The binder covers a two-sided surface on the sulfur carrier subunit of molybdopterin synthase from an unclassified Halobacteriales organism. One side is a stretch of strands and loops rich in acidic residues and glycines. The other is helical, mixing hydrophobic side chains with basic ones.

Target sequence: MERTEQYRGISKRLAADYLENLGGERVDPDGDRVEGDGWAADLSEASANPAGAIELSEVTVTFEGEEAVLSPLIERFDRKAIRAGG

Starting antibody Fv: VH: EVQLVESGGGLVQPGGSLRLSCAASGFTSKFQIIHWVRQAPGKGLEWVARITPDSQKSRYADSVKGRFTISADTSKNTAYLQMNSLRAEDTAVYYCAKGSVENPPSGFAVWGQGTLVTVSS VL: DIQMTQSPSSLSASVGDRVTITCRASQDIYNFGDDDVAWYQQKPGKAPKLLIYWATTLQSGVPSRFSGSGSGTDFTLTISSLQPEDFATYYCQQTGYPPWTFGQGTKVEIK

The predicted pose of the binder on its target:
Amino acid sequence: MERTEQYRGISKRLAADYLENLGGERVDPDGDRVEGDGWAADLSEASANPAGAIELSEVTVTFEGEEAVLSPLIERFDRKAIRAGG
Amino acid sequence: EVQLVESGGGLVQPGGSLRLSCAASGFTSKFQIIHWVRQAPGKGLEWVARITPDSQKSRYADSVKGRFTISADTSKNTAYLQMNSLRAEDTAVYYCAKGSVENPPSGFAVWGQGTLVTVSS
Amino acid sequence: DIQMTQSPSSLSASVGDRVTITCRASQDIYNFGDDDVAWYQQKPGKAPKLLIYWATTLQSGVPSRFSGSGSGTDFTLTISSLQPEDFATYYCQQTGYPPWTFGQGTKVEIK
Repeated sequence: MERTEQYRGISKRLAADYLENLGGERVDPDGDRVEGDGWAADLSEASANPAGAIELSEVTVTFEGEEAVLSPLIERFDRKAIRAGG
Repeated sequence: EVQLVESGGGLVQPGGSLRLSCAASGFTSKFQIIHWVRQAPGKGLEWVARITPDSQKSRYADSVKGRFTISADTSKNTAYLQMNSLRAEDTAVYYCAKGSVENPPSGFAVWGQGTLVTVSS
Repeated sequence: DIQMTQSPSSLSASVGDRVTITCRASQDIYNFGDDDVAWYQQKPGKAPKLLIYWATTLQSGVPSRFSGSGSGTDFTLTISSLQPEDFATYYCQQTGYPPWTFGQGTKVEIK
């Protein structure tokens, strides 16, 4: 299955570092993709400026894997990374 | 359902080489991290190496860096441990191991039966 | 590298006894809200079997007489009522920080 989440207040590089600390291995130096045991994550970063004056980074992470693997992974990841819109 | 089967162990002289295989079956994801763990006779467990078969990224214990190479052939669902410049202290049962779908990134839920490597003159 | 030190090295016990085995990490192994410690059982000639992960979570299919506790650097595996099939060697492992090091093992023998 795939599960896509958005996070603010974190860079793509730091999000990839978190995923490595959760047992993943960075595929590329820039942190566009991290692969773990039973999961993979694709990361992209964009600027979000909905109110005009302040540019905010938003990192989109698309997780691939079985739900039994992804649920505990995302729960741990979310302890450090704050989802957008919350 | 996930099964790992090691092969390729045997008797080899110091300085020799040997290649171990870990055949994997029964998993539903290509995103598998395979580890090698060894156990010298009458001793404890030692982590040796891991590989991410899809991306071919690997890590090694310091005790084997430069001598051992882990690799994978995803078309055969098989990981390999090429062991060069073998020493007496490399004598061990070699297991391949991986986590399960329910406990990433914690612990090895799946192990092979082990294959014995003996390095003796 | 994080060292994992188990004690005791061996113990003798009878069926029905409560058994505790301790494991000390040389550094804090707390990682993203969990203590990344696993416990394994190994019988002679067999591969290790995972019992506990994240210090306290029971692996599927493992009897409830096994439990894990502890945090930070000090961890305990407890067998609440020892059974004949529990005579084995037990290992702890930290699984948070490479290299993923094991304790030296604790042999549990029949008295």

Structures and binding changes alike come from a computer model's assessment of each variant's interface, not from measurement. Binder residues are marked HC (heavy chain) or LC (light chain), and unmarked residues are the target's. Numbering is sequential along each chain.

At the start, the heavy chain faces the acidic side, including E25, E35 and D37, while the light chain meets the helices around Y18 and R76. Each design is made from and compared with the baseline, the best design so far.

## Design 1

What do HC V101L and HC P104R do in CDR-H3?

They are predicted to weaken binding, so the baseline stays. HC V101 rests against V69, whereas the longer leucine only grazes V69 and D37. The arginine trades a faint contact with W39 for one with the like-charged R76. HC P105 also loses L22, perhaps because removing the neighbouring proline reshapes the loop.

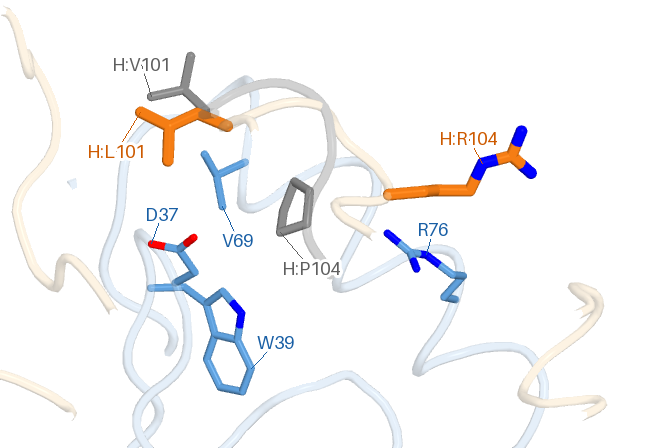
HC V101L and HC P104R near D37, W39, V69 and R76, with old side chains gray, new ones orange and target residues blue. Only one of the repeated predictions is pictured each time, with dashes for its possible hydrogen bonds; the discussion ignores those that don't recur across predictions.

## Design 2

How does the binder fare with HC I33N, HC S55I and LC F32L?

It ranks far worse, and the model cannot place it reliably. In the baseline, HC I33 covers G36 and D37, HC S55 touches V27 and hydrogen-bonds to E35, and LC F32 lies against Y18, N21 and K80. Disturbing any of these could be responsible.

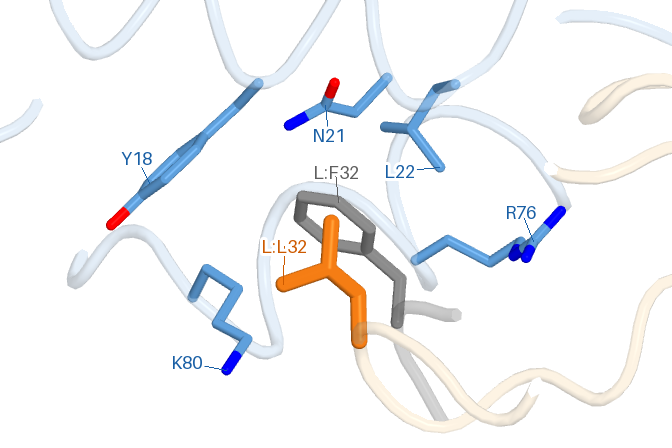
LC F32L among Y18, N21, L22, R76 and K80, with the designs superimposed.

## Design 3

What follows from enlarging two CDR-H2 residues, with HC T52R and HC S55Y?

Predicted affinity falls sharply, and no dependable binding mode emerges. HC T52 only skims E25 and E35. An arginine might seem suited to those acids, but there may be too little room for it, or for a ring in place of HC S55.

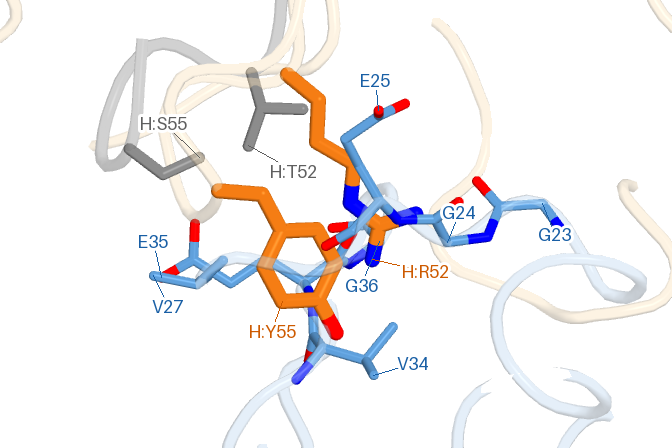
HC T52R and HC S55Y near E25, V27 and E35, with the designs superimposed.

## Design 4

What happens with HC D54S, HC V101S and LC F32Y?

Computed binding goes up, and all three changes enter the baseline. HC D54 holds a negative charge beside E35, and serine replaces that likely repulsion with a hydrogen bond. This is a plausible source of the gain, though it is not isolated. HC S101 keeps little contact with V69, LC Y32 retains Y18 and K80 while exchanging N21 for L14, and HC K30 gains a salt bridge to E64.

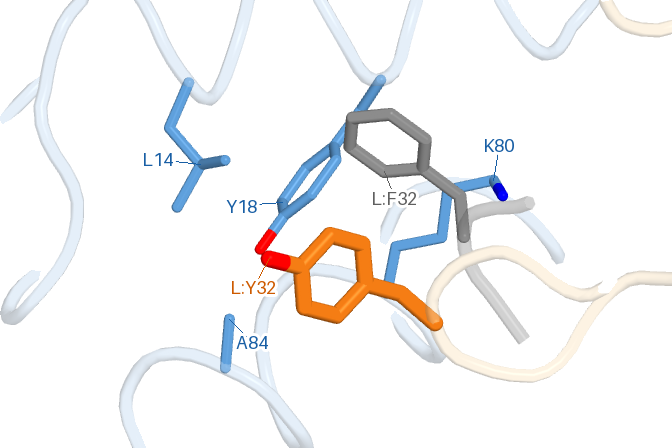
LC F32Y beside L14, Y18, K80 and A84, with the designs superimposed.

## Design 5

Do the conservative changes HC I33V, HC K57R and LC D34E matter?

Yes, this design ranks worse. The valine still covers G36 and D37, and the arginine adds a salt bridge to E25 and a hydrogen bond to the R26 backbone. However, HC R50 loses its bonds to E25 and G24, suggesting that the two arginines compete. The longer LC E34 pairs with R83 instead of R76 and K80, and LC N31 loses its hydrogen bond to N21.

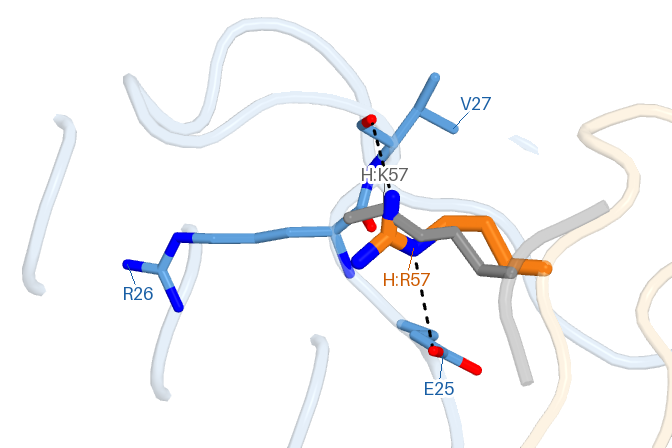
HC K57R alongside E25, R26 and V27.

## Design 6

Where do HC T28R, HC K98Y and LC Y32E leave the design?

It is expected to be a much weaker binder, with no trustworthy placement. HC T28 hardly reaches E66, but the other changes remove the HC K98 salt bridge to D37 and the ring that lies against L14, Y18 and K80. A charged glutamate may suit that partly hydrophobic patch poorly.

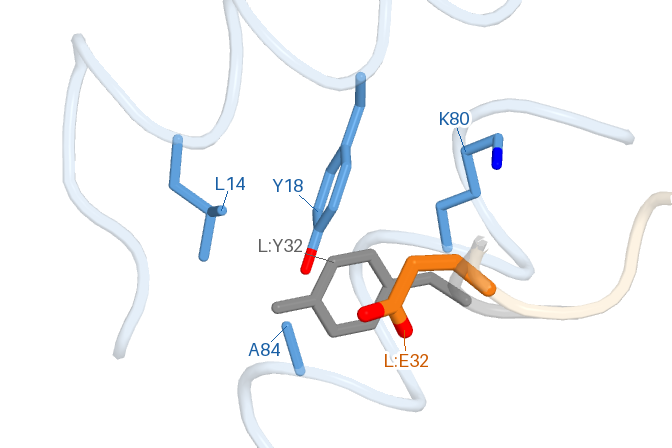
LC Y32E near L14, Y18, K80 and A84.

## Design 7

What is the effect of HC S29L, HC S55V and LC G33K?

Computed binding goes down steeply, and the complex becomes uncertain. HC S29 and LC G33 have only glancing contacts, with G38 and R83 respectively. A lysine might be repelled by R83, and a branched valine might crowd V27 where HC S55 fits.

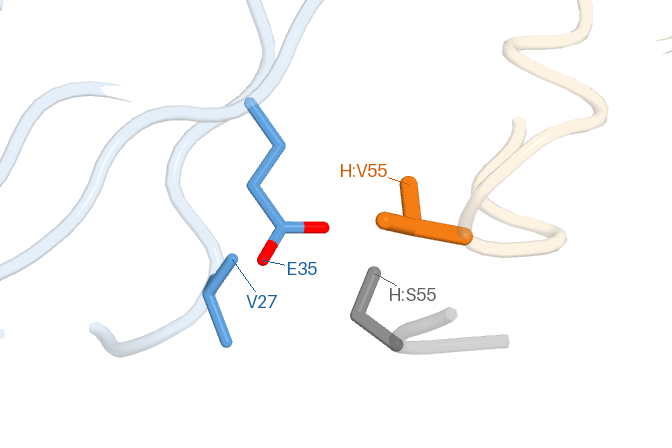
HC S55V next to V27 and E35.

## Design 8

How do HC R59N and HC S100H compare with the baseline?

They rank worse. HC R59 lies along E25 and forms a salt bridge with it, while the short, neutral asparagine scarcely reaches it. Neither residue at HC 100 makes a lasting target contact, so the lost charge pair is the likelier cause.

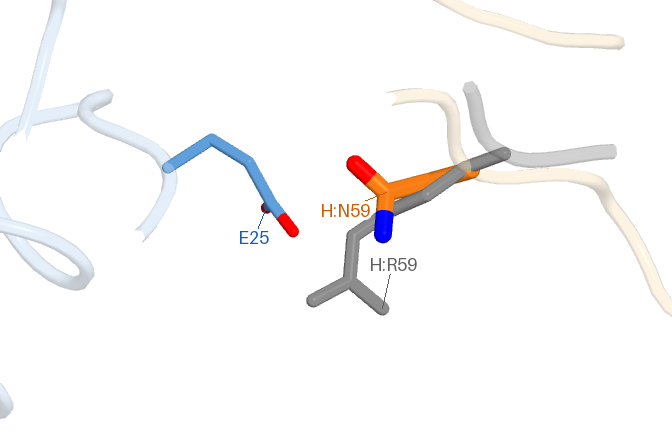
HC R59N facing E25.

## Design 9

What comes of HC S54K, LC D34Q and LC W54E?

They are predicted to weaken binding greatly, leaving no convincing pose. Three baseline contacts are at stake: the HC S54 hydrogen bond to E35, the LC D34 salt bridges to R76 and K80, and the LC W54 ring against R76. Offering opposite charges to E35 and R76 apparently does not compensate.

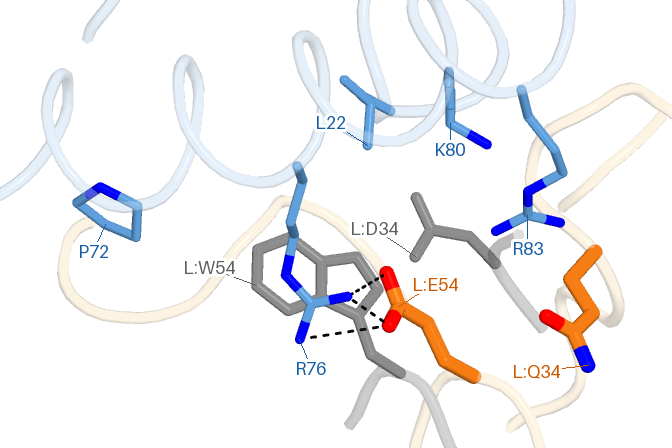
LC D34Q and LC W54E near P72, R76, K80 and R83.

## Design 10

Which way do HC K30M, HC S54R and HC N103W move the prediction?

Predicted affinity falls a long way, and the binder's position is unresolved. Methionine cannot keep the salt bridge to E64, and arginine may be too long for the serine's place beside E35. HC N103 has no stable contact, so the tryptophan's role is unclear.

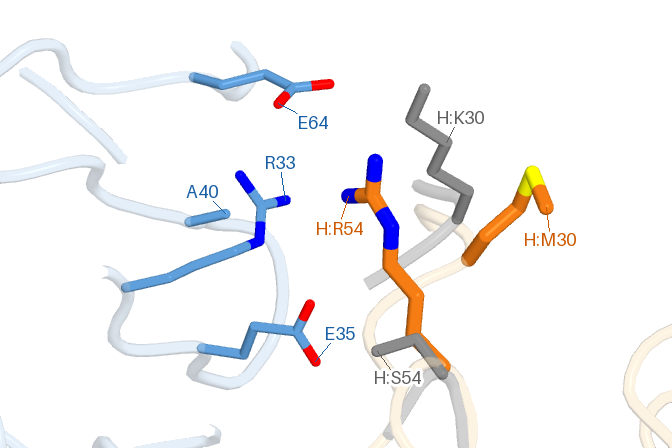
HC S54R and HC K30M with R33, E35, A40 and E64.

## Design 11

What if HC I33T and HC S55D make the interface more polar?

The design ranks far worse and cannot be placed with confidence. Threonine offers less hydrophobic surface to G36 and D37, while aspartate brings a negative charge near E35. Either could be costly.

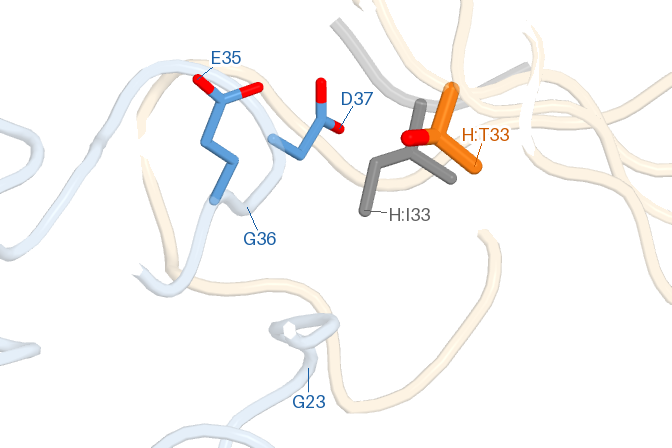
HC I33T beside G23, E35, G36 and D37.

## Design 12

How does the interface respond to HC F31Y and HC P105L?

Predicted affinity rises, and both changes join the baseline. Tyrosine keeps the phenylalanine's contacts with G38, W39, A40 and E64, including the backbone hydrogen bond to G38. It also reaches E35 and hydrogen-bonds to R33 and E64, polar partners suited to a hydroxyl. HC P105 only brushes L22, whereas leucine settles against L73 and R76. Both changes may contribute.

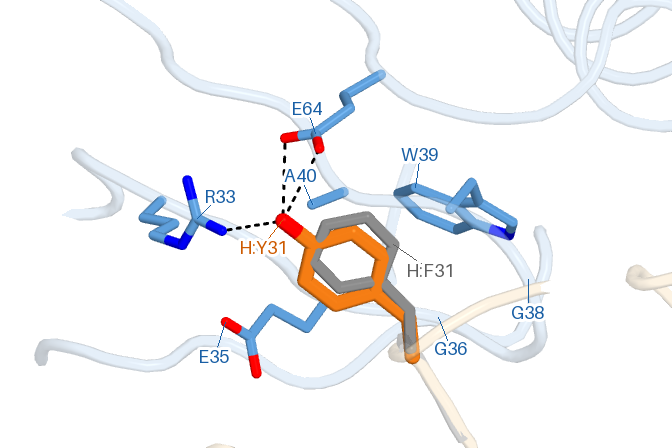
HC F31Y among R33, E35, G38, W39, A40 and E64.

## Design 13

What results from HC S29K, HC R50K and HC S101I?

Computed binding goes down by a large margin. HC K50 keeps the salt bridge to E25 but loses the hydrogen bonds that arginine's broad guanidinium group makes to the G23 and G24 backbone. That may matter most, since HC K29 adds contact with E66, and HC 101 touches the target only lightly before and after.

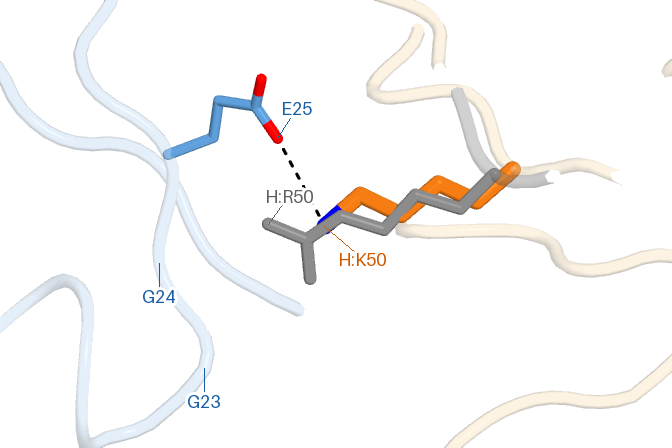
HC R50K by G23, G24 and E25.

## Design 14

What do HC S100N, LC Y32Q and LC P98L do together?

They are predicted to strengthen binding and become part of the baseline. Glutamine keeps Y18 and K80 and exchanges N21 for L22, and its backbone bonds to R76 and R79 instead of K80. The other two positions make no lasting contact but may act indirectly. Indeed, the CDR-H3 contacts rearrange: HC S101 takes over from HC G99 in hydrogen-bonding to D37, HC E102 meets A68, and HC P104 leaves V69.

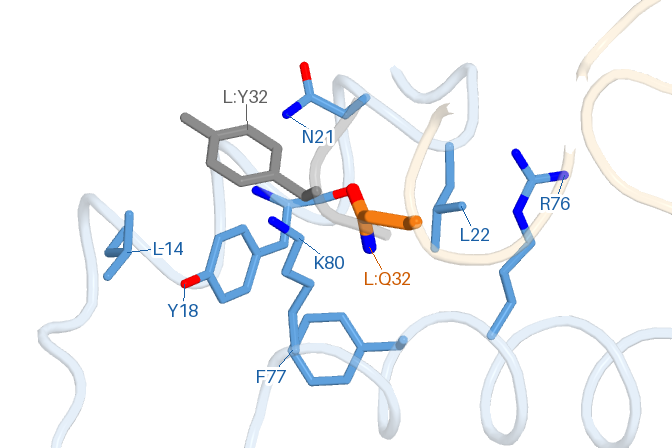
LC Y32Q amid Y18, N21, L22, R76 and K80.

## Design 15

How does a design with HC T28R, HC K57W and LC N31L rank?

It ranks far worse, and the binder shifts on the target. Leucine loses both LC N31 hydrogen bonds, to N21 and R76. Tryptophan keeps V27 but leaves E25 for P29, and HC R28 finds no steady partner. The bonds from HC R50 to G23 and HC S101 to D37 also vanish, so the cost may be spread across the interface.

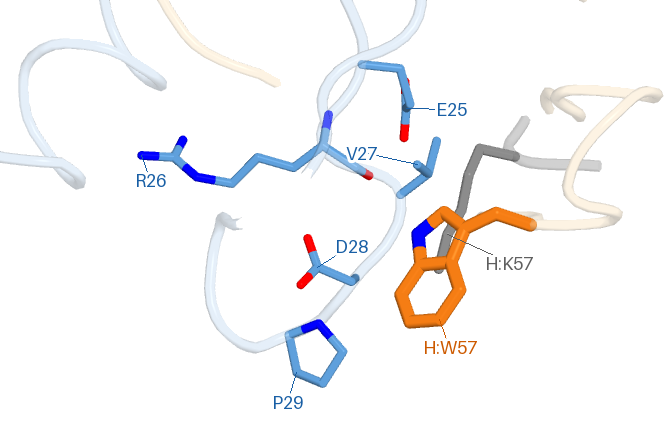
HC K57W along E25, V27 and P29.

## Design 16

What is expected of HC S55F, HC L105I and LC N31I?

The result is expected to be a far weaker binder, and its pose is unreliable. Phenylalanine may crowd V27, and LC I31 cannot form asparagine's side-chain hydrogen bond to the N21 backbone. HC L105 now rests on L22 and G23, where isoleucine's different branching may fit less well.

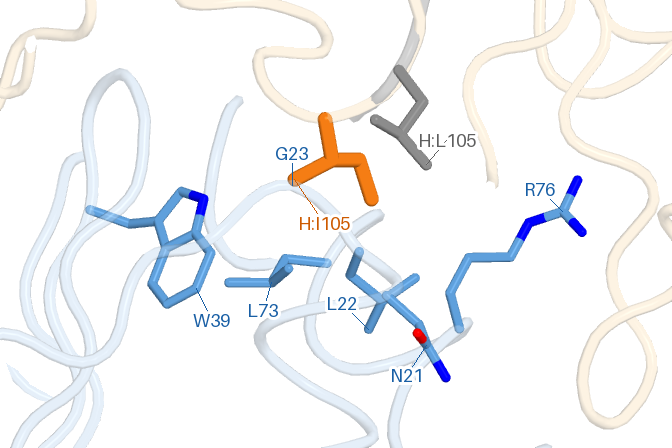
HC L105I near L22, G23, L73 and R76.

## Design 17

Do HC Q32H, HC K98Y and LC Q32Y alter predicted affinity?

It stays about level, and the baseline is kept. HC H32, like the glutamine, only skirts G36 to G38. HC Y98 replaces the salt bridge to D37 with a hydrogen bond and packing, which suggests this change alone does not explain design 6. LC Y32 lies against R79 and K80, giving up Y18 and L22. Its return also cautions against crediting glutamine alone for design 14.

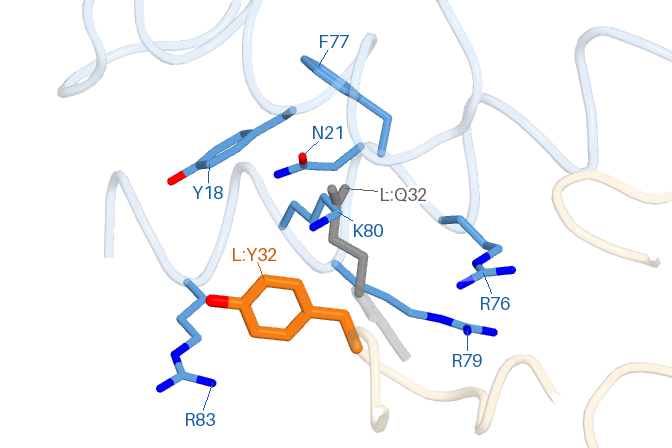
LC Q32Y with Y18, R76, R79 and K80.

## Design 18

What happens when HC S54L, HC N103D and HC L105Y are combined?

Predicted affinity falls heavily, with no well-defined complex. Leucine cannot supply the serine's hydrogen bond to E35, and tyrosine may be too bulky beside L22 and G23. HC N103 merely grazes P72, so the contacts say little about the aspartate.

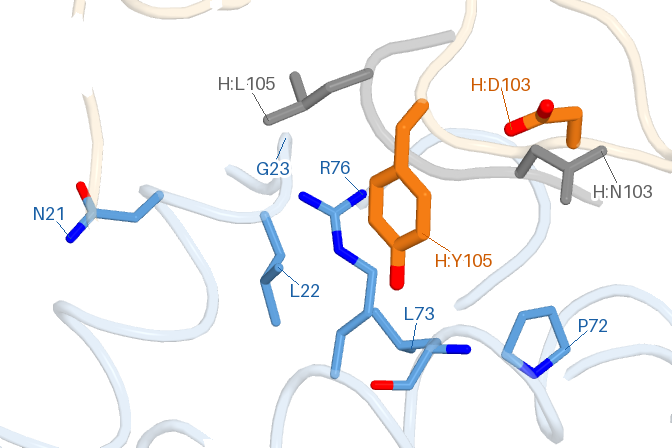
HC L105Y and HC N103D near L22, G23, P72 and L73.

## The resulting binder

Design 14 is the best overall, ranking far better than the start with a confidently predicted interface. It carries HC F31Y, HC D54S, HC S100N, HC V101S, HC P105L, LC F32Q and LC P98L.

Final sequence: VH: EVQLVESGGGLVQPGGSLRLSCAASGFTSKYQIIHWVRQAPGKGLEWVARITPSSQKSRYADSVKGRFTISADTSKNTAYLQMNSLRAEDTAVYYCAKGNSENPLSGFAVWGQGTLVTVSS VL: DIQMTQSPSSLSASVGDRVTITCRASQDIYNQGDDDVAWYQQKPGKAPKLLIYWATTLQSGVPSRFSGSGSGTDFTLTISSLQPEDFATYYCQQTGYLPWTFGQGTKVEIK

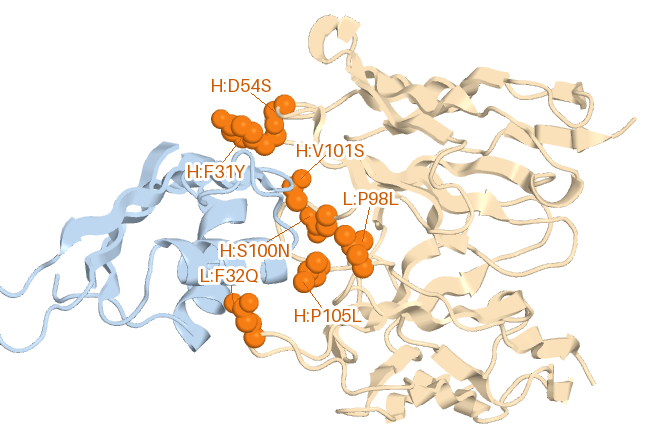
The whole final complex, with the target pale blue, the binder pale orange and side chains that differ from the start as orange spheres.

Because every design combines changes, the preferences at single positions are inferences. On the acidic side, the predictions favor arginines at HC 50 and HC 59 for E25, with the former also reaching the glycine backbone, and lysine at HC 57. They favor tyrosine at HC 31 across G38 to A40, isoleucine at HC 33 over G36 and D37, and hydrogen-bond donors for D37 at HC 98 and HC 101. Small serines suit HC 54 and HC 55, beside E35 and V27: every design that replaces either serine ranks far worse.

On the helical side, the predictions favor leucine at HC 105 against L22, asparagine at LC 31 for the N21 backbone, and glutamine or tyrosine at LC 32. Aspartates at LC 34 and the unvaried LC 36 pair with the basic patch around R76. The things to avoid are acidic side chains near E35, added bulk in CDR-H2, and new charge pairs that come at the expense of existing ones.